# Side-chain requirements of a minibinder against methionine–tRNA ligase

The surface that the binder covers on methionine–tRNA ligase from Candidatus Woesebacteria centres on two short strands and the turn between them. This segment presents proline, methionine and leucine side chains alongside exposed backbone, and a more polar loop lies next to it.

The target sequence is: MDEITIDDFSKIEIRVGKVIEATLVPESSKLIKLGVSFGESGERTVFAGIKAWYQPEDLVGKNFVFVYNLKPKPMMGELSQGMMMAAEDEGEKECVLLIPDKDIPEGTRVH

The starting design, a helical minibinder of 80 residues, is: SSLAEVLEVYAERLEEAGWIDVQPGRTAEEVRQTLLSYASNYEKLAEEEPDLAEELRLNVAVLRAIAEVFEEEARREAAQ

Predicted complex (target, then binder):
Amino acid sequence: MDEITIDDFSKIEIRVGKVIEATLVPESSKLIKLGVSFGESGERTVFAGIKAWYQPEDLVGKNFVFVYNLKPKPMMGELSQGMMMAAEDEGEKECVLLIPDKDIPEGTRVH
Amino acid sequence: SSLAEVLEVYAERLEEAGWIDVQPGRTAEEVRQTLLSYASNYEKLAEEEPDLAEELRLNVAVLRAIAEVFEEEARREAAQ
Repeated sequence: MDEITIDDFSKIEIRVGKVIEATLVPESSKLIKLGVSFGESGERTVFAGIKAWYQPEDLVGKNFVFVYNLKPKPMMGELSQGMMMAAEDEGEKECVLLIPDKDIPEGTRVH
Repeated sequence: SSLAEVLEVYAERLEEAGWIDVQPGRTAEEVRQTLLSYASNYEKLAEEEPDLAEELRLNVAVLRAIAEVFEEEARREAAQ
């Protein structure tokens, strides 16, 4: 992959989001449906392919890192507005979500 | 290749893209109803989302066409 500039990176809006609701998607082996609060930036539905590693109760009430400025994507008969960021092992054995290391308000932009 | 084969490839692409998911082991009637349910949901979204409406309506038409392919198989299964 070619190098990018800071201007390129700045096009991506990444924010802290609080998962306020999480439900399994009954027809999916991979997806969890998330209700996510971004504070004053509002609430969004985000689908995340993390069912193999996480349960809804692992997620609700906690802050995670999301890409915020994605175009809405049709998923499972609904719209997904954003992407939950995760670190995934190339061997596909591990998928680990990203969290702030200290308390910070939901909606805070990551630079 | 037949229309049914083309529609099956398209359905696989929609599943890979996350638009739908159809569980294995379903009867043809169950598959048909699942596809029609997705089409109905996306049709409602097309009314609410002008920027996505053209893509949504295209895929609604595709999902309904695929459901029609399963309609004949469902009739055969019901006759057994």

All structures and changes in binding described here are computational predictions rather than experimental observations.

At the outset, helices 2 and 3 of the binder cover the target segment from Pro74 to Leu79, while the loop after helix 1 reaches target Met76 and Glu27. Each design is made from the best one so far, the incumbent, and is compared with it.

## L45F/L52V

Binder Leu45, in helix 2, lies against target Glu78 and Leu79, and Leu52, in helix 3, also meets Leu79. This design enlarges the first to phenylalanine and shortens the second to valine.

Predicted affinity is lower, and the starting design remains the incumbent. No reliable bound structure emerges, so the new contacts are unknown. The leucines may fit around Leu79 better than their replacements do, but the effects of the two substitutions cannot be separated.

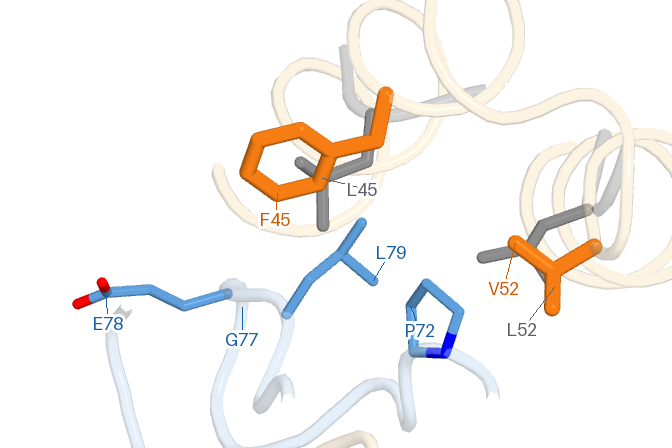
The L45F/L52V substitutions, with old side chains in gray, new ones in orange, and target Pro72, Gly77, Glu78 and Leu79 in blue. Dashes in these pictures mark polar contacts in a single prediction; only those that persist from model to model count as bonds in the text.

## E49D/L52F

Binder Glu49, in the loop between helices 2 and 3, joins Leu52 in touching target Leu79. Here they become aspartate and phenylalanine, respectively.

The pair is predicted to impair binding severely, and the binder cannot be placed with confidence. A shorter acid might lose its reach to Leu79, or the ring might crowd it.

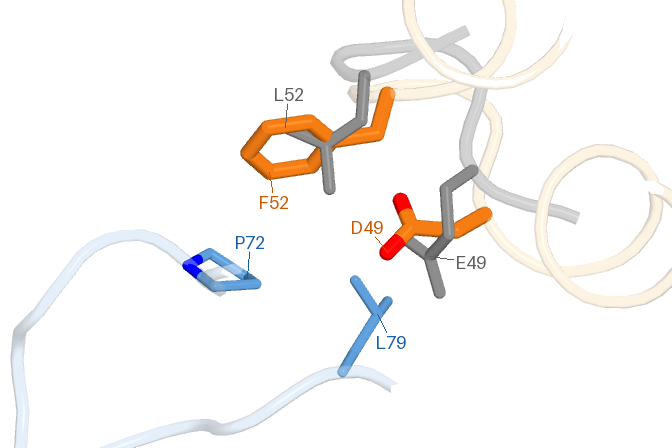
E49D/L52F beside target Pro72 and Leu79.

## E49Q

Binder Glu49, which rests on target Leu79, is now replaced alone by glutamine, a neutral residue of similar shape.

Predicted affinity is essentially unchanged, and the substitution is not carried forward. Gln49 still contacts Leu79, which suggests that this contact does not depend on a negative charge.

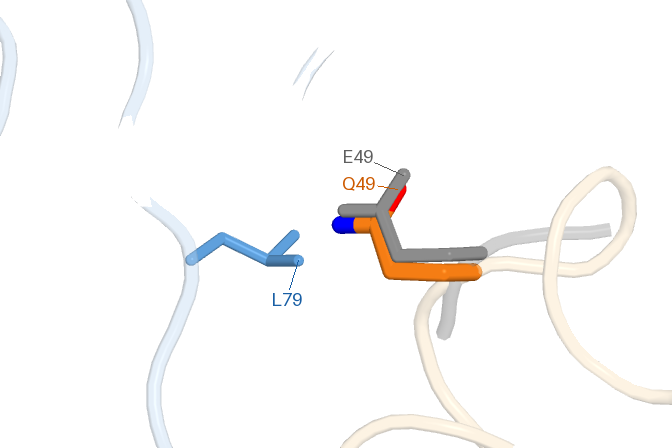
E49Q next to target Leu79.

## E49V/L52A

The same two binder neighbours of target Leu79 are both shortened, Glu49 to valine and Leu52 to alanine.

The result is a much poorer predicted binder, with no dependable model of the complex. Loss of packing around Leu79 is a plausible cause. Every design that replaces Leu52 has fared worse, although each also carries a second substitution.

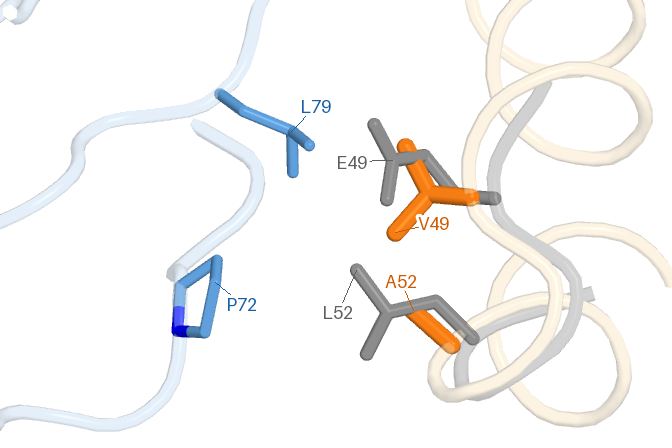
E49V/L52A with target Pro72 and Leu79.

## Y38M/N59Y

Binder Tyr38, in helix 2, lies over target Met76 and Gly77, whereas Asn59, in helix 3, has no consistent contact with the target. They are changed to methionine and tyrosine, respectively.

Predicted affinity is much higher, and this design becomes the incumbent. Met38 keeps the contacts with Met76 and Gly77, and Tyr59 reaches target Pro74. The binder also shifts, so that its Tyr42 gains a hydrogen bond to the backbone of target Met75. Binder Ala17 loses its backbone hydrogen bond to target Lys73, and Trp19 gives up its contact with Pro74 and its backbone bond to Met76. Aromatic rings often pack well on proline, and a flexible methionine may adapt to the turn, so either substitution could contribute.

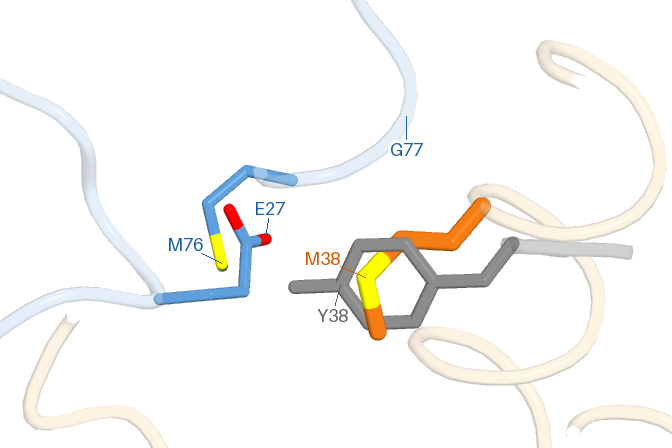
Y38M with target Glu27, Met76 and Gly77.

## L14F

Leu14, in helix 1 of the binder, makes no persistent contact with the target and is replaced by phenylalanine.

This substitution is predicted to impair binding and is set aside. Phe14 has no steady contact either, so the interface does not explain the result.

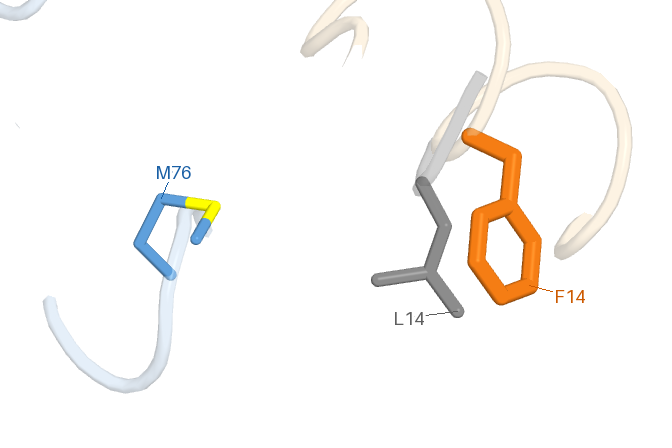
L14F shown with target Met76.

## Y42I

Binder Tyr42, in helix 2, sits against target Pro74 and Gly77 and forms hydrogen bonds to the backbone of Met75, Met76 and Gly77. This design puts isoleucine in its place.

Predicted affinity is far lower, and no confident binding mode is found. Isoleucine offers neither a flat ring nor a hydroxyl, so it probably cannot engage the turn as tyrosine does.

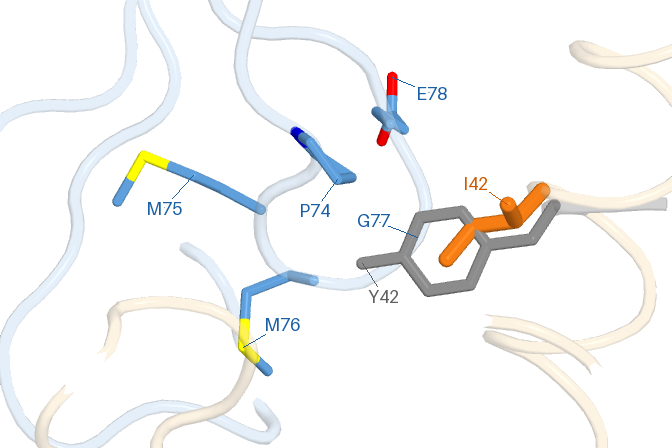
Y42I at the target segment from Pro74 to Glu78.

## I20P

Ile20 lies in the binder loop after helix 1, without a stable contact to the target. It is changed to proline.

The design is a better predicted binder and takes over as incumbent, adding I20P to Y38M/N59Y. Pro20 nestles against target Leu31 and Met75. Its neighbours also engage: Trp19 forms a hydrogen bond to the backbone of target Glu27, and Asp21 both touches and bonds to target Ser28. Proline restricts backbone rotation and may hold the loop in a shape that suits this surface.

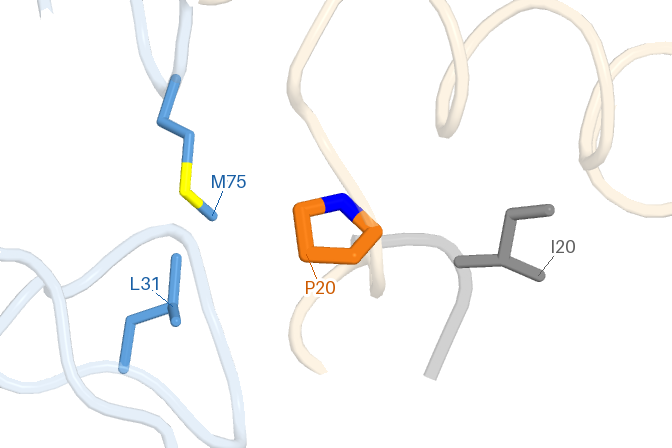
I20P near target Leu31 and Met75, with the previous binder superimposed on the new pose.

## N41R

Binder Asn41, in helix 2, touches target Gly77 in the turn. It is replaced by the longer, positively charged arginine.

Binding is predicted to be greatly impaired. Arg41 still meets Gly77, but binder Met38 no longer does, and target Ser28 loses its hydrogen bond with Asp21 and its contact with Gln23. The larger side chain may disturb how the whole binder is seated.

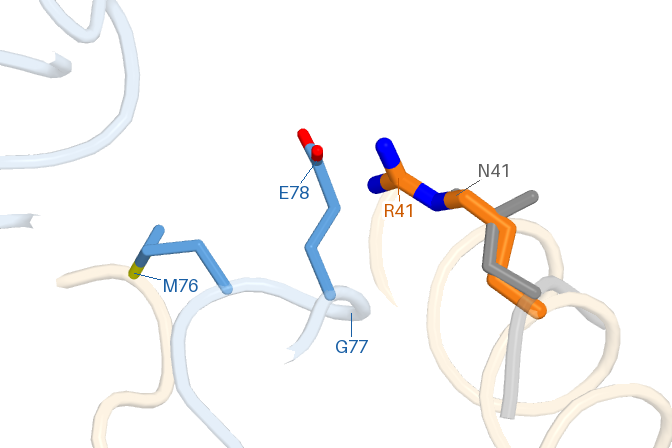
N41R beside target Met76, Gly77 and Glu78.

## Y42M

In the incumbent, binder Tyr42 covers target Pro74 and Gly77 and bonds to the backbone of Met75 and Gly77. Here it becomes methionine.

This makes a far poorer predicted binder. Met42 retains the packing against Pro74 and Gly77 but lacks the hydrogen bonds, and binder Gln23 loses contact with target Glu27. Nonpolar contact alone appears insufficient at this position.

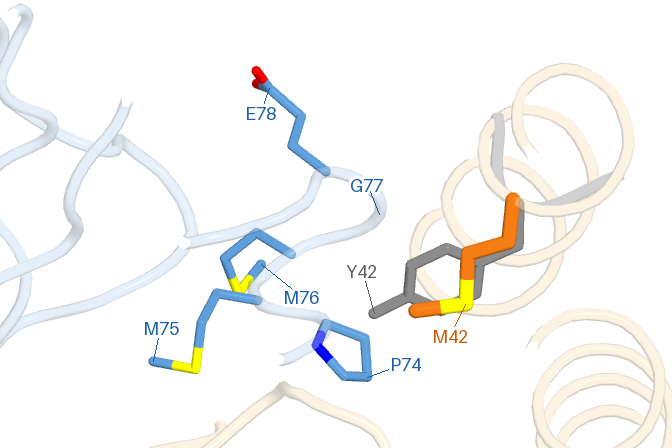
Y42M with target residues Pro74 through Glu78.

## Y42Q

Glutamine, a polar and flexible residue, next replaces binder Tyr42, with its packing on target Pro74 and Gly77 and its bonds to the backbone there.

Predicted affinity is again much lower. Gln42 touches only Gly77, and the binder moves. Its Glu15 and Ala17 form backbone hydrogen bonds to target Lys30 and Ser28, and Glu16 makes a salt bridge with target Lys73. Meanwhile, binder Gly18 and Trp19 lose their bonds to Met76 and Glu27, and Pro20 leaves Leu31. Together, the three replacements suggest that position 42 needs both the ring and the hydroxyl it positions.

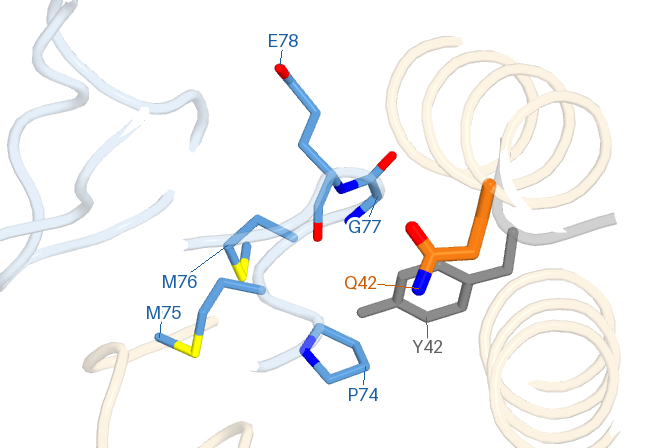
Y42Q alongside the target stretch from Pro74 to Glu78.

## N41E

Binder Asn41, the neighbour of target Gly77, is changed to the negatively charged glutamate.

The substitution is predicted to impair binding sharply. Glu41 stays on Gly77 and binder Asp21 gains a backbone bond with target Glu27, but Gly18 loses its bond to Met76 and Trp19 disengages from Glu27. Since either charge gives a large loss, a small, neutral side chain probably fits best beside this glycine.

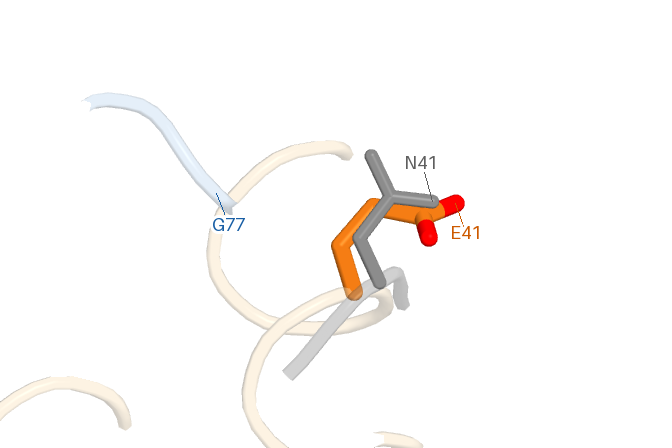
N41E next to target Gly77.

## D21S

Binder Asp21 lies along target Ser28, Ser29 and Lys30, forming hydrogen bonds to both serines and to the backbone of Ser29 and Lys30. This loop residue becomes serine.

Predicted affinity is far lower than the incumbent's. Ser21 bonds instead to the backbone of target Glu27, while binder Trp19 loses its hold on Glu27 and Met76. A carboxylate can accept hydrogen bonds from several directions, which a short hydroxyl side chain is unlikely to reproduce.

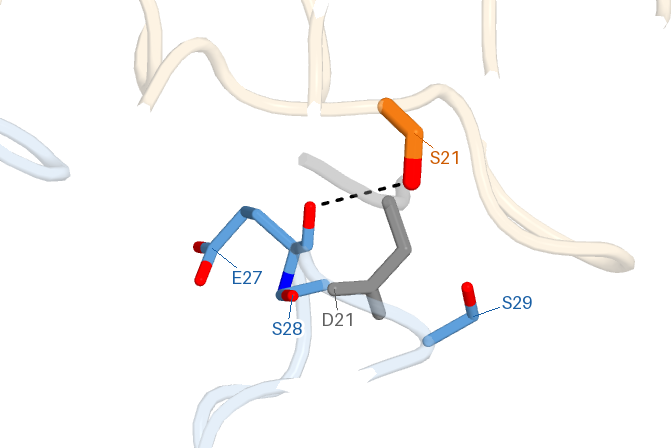
D21S near target Glu27, Ser28 and Ser29, with the previous binder overlaid on the new pose.

## R26L

Further along the same binder loop, Arg26 forms a hydrogen bond to the backbone of target Pro26. It is replaced by leucine.

The change is predicted to improve binding, and R26L joins the incumbent. Leu26 rests against target Glu27, and the backbone of binder Pro20 now bonds to Ser28. Asp21 exchanges its Ser28 contacts and its side-chain bond to the Ser29 backbone for bonds from its own backbone to Ser29. Leucine may suit the aliphatic part of Glu27, although the rearranged hydrogen bonds could also account for the gain.

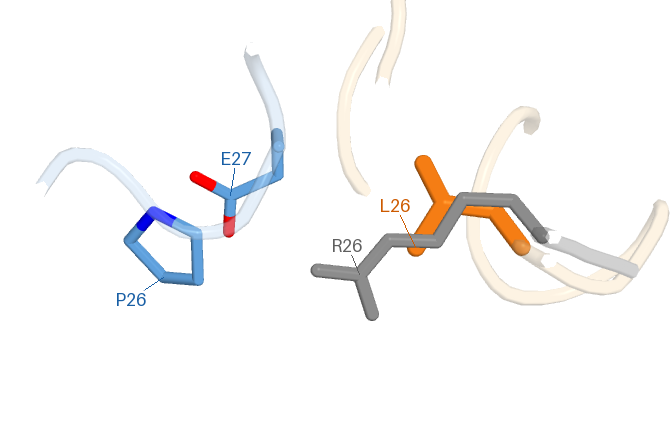
R26L with target Pro26 and Glu27.

## L56R

Binder Leu56, in helix 3, contacts the ring of target Pro74. This design substitutes arginine.

It is a much poorer predicted binder, and its position on the target is uncertain. A long, charged side chain is probably hard to accommodate in the nonpolar packing around Pro74.

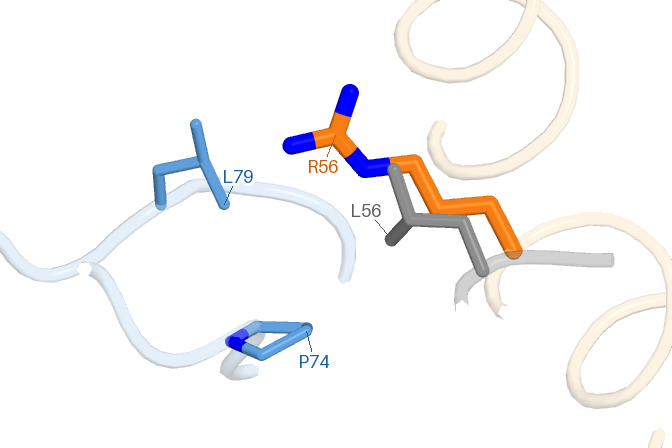
L56R near target Pro74 and Leu79.

## P20L/T34L

Binder Pro20 touches target Leu31 and Met75 and bonds through its backbone to Ser28, while Thr34, in helix 2, touches target Glu27. Both become leucine.

Predicted affinity is much lower. Leu20 keeps only the Met75 contact, and although Leu34 still meets Glu27, binder Trp19 and Leu26 lose their contacts with it. Releasing the proline's constraint on the loop would be consistent with the I20P result, but added bulk at position 34 may also matter.

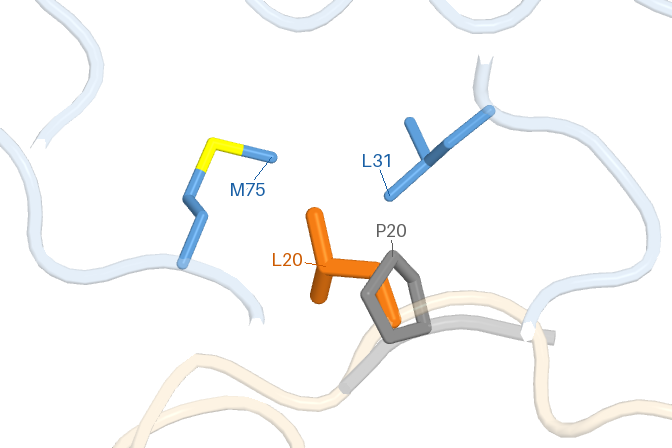
P20L beside target Leu31 and Met75.

## M38Y

Binder Met38, which lies on target Met76 and Gly77, is returned to the original tyrosine while Tyr59 stays in place.

The reversion is predicted to impair binding, so methionine is retained. Tyr38 keeps both contacts and also touches and bonds to target Glu27, which binder Thr34 no longer reaches. Tyr42 gains a bond to the Met76 backbone. The added hydrogen bonds do not explain the decline, and methionine may simply fit with less strain. This design isolates a benefit of Met38 in the present background, but leaves the contribution of Tyr59 unresolved.

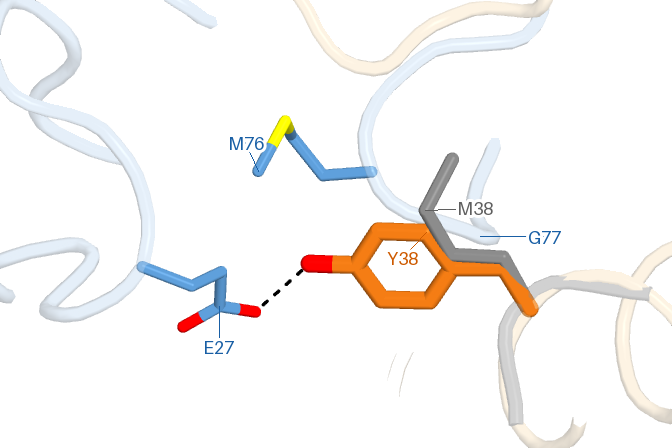
M38Y among target Glu27, Met76 and Gly77.

## I20P/R26L/Y38M/N59Y

The best design overall carries these four substitutions, and its predicted affinity is much higher than that of the starting design.

Its sequence is: SSLAEVLEVYAERLEEAGWPDVQPGLTAEEVRQTLLSMASNYEKLAEEEPDLAEELRLYVAVLRAIAEVFEEEARREAAQ

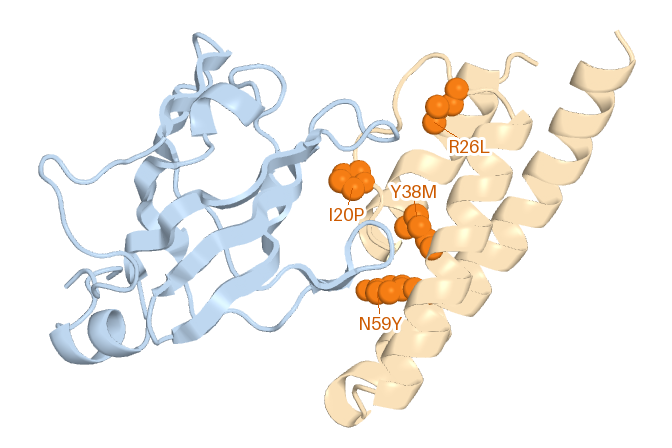
The final complex, with the target in pale blue, the binder in pale orange, and side chains that differ from the start as orange spheres.

The predictions favor a binder that holds both the target's Pro74–Leu79 segment and its Glu27–Lys30 loop. On the first, Tyr42 is central, combining aromatic packing with hydrogen bonds to exposed backbone. It is best flanked by a flexible methionine at position 38 and a small, neutral asparagine at 41. Leu56 and Tyr59 cover target Pro74, as does Glu55, which also forms a salt bridge with target Lys71. Leucines at 45 and 52 meet target Leu79, where position 49 accepts either glutamate or glutamine.

On the polar loop, the predictions favor proline at binder position 20 against target Leu31 and Met75, aspartate at 21 in a salt bridge with target Lys30, and leucine at 26 against target Glu27. Gly18, Trp19 and Gln23 support this arrangement through hydrogen bonds to the target backbone. The predictions disfavor replacing Tyr42 with a nonaromatic residue, placing long charged side chains at 41 or 56, shortening Asp21, enlarging Leu14, and resizing pairs of residues around target Leu79.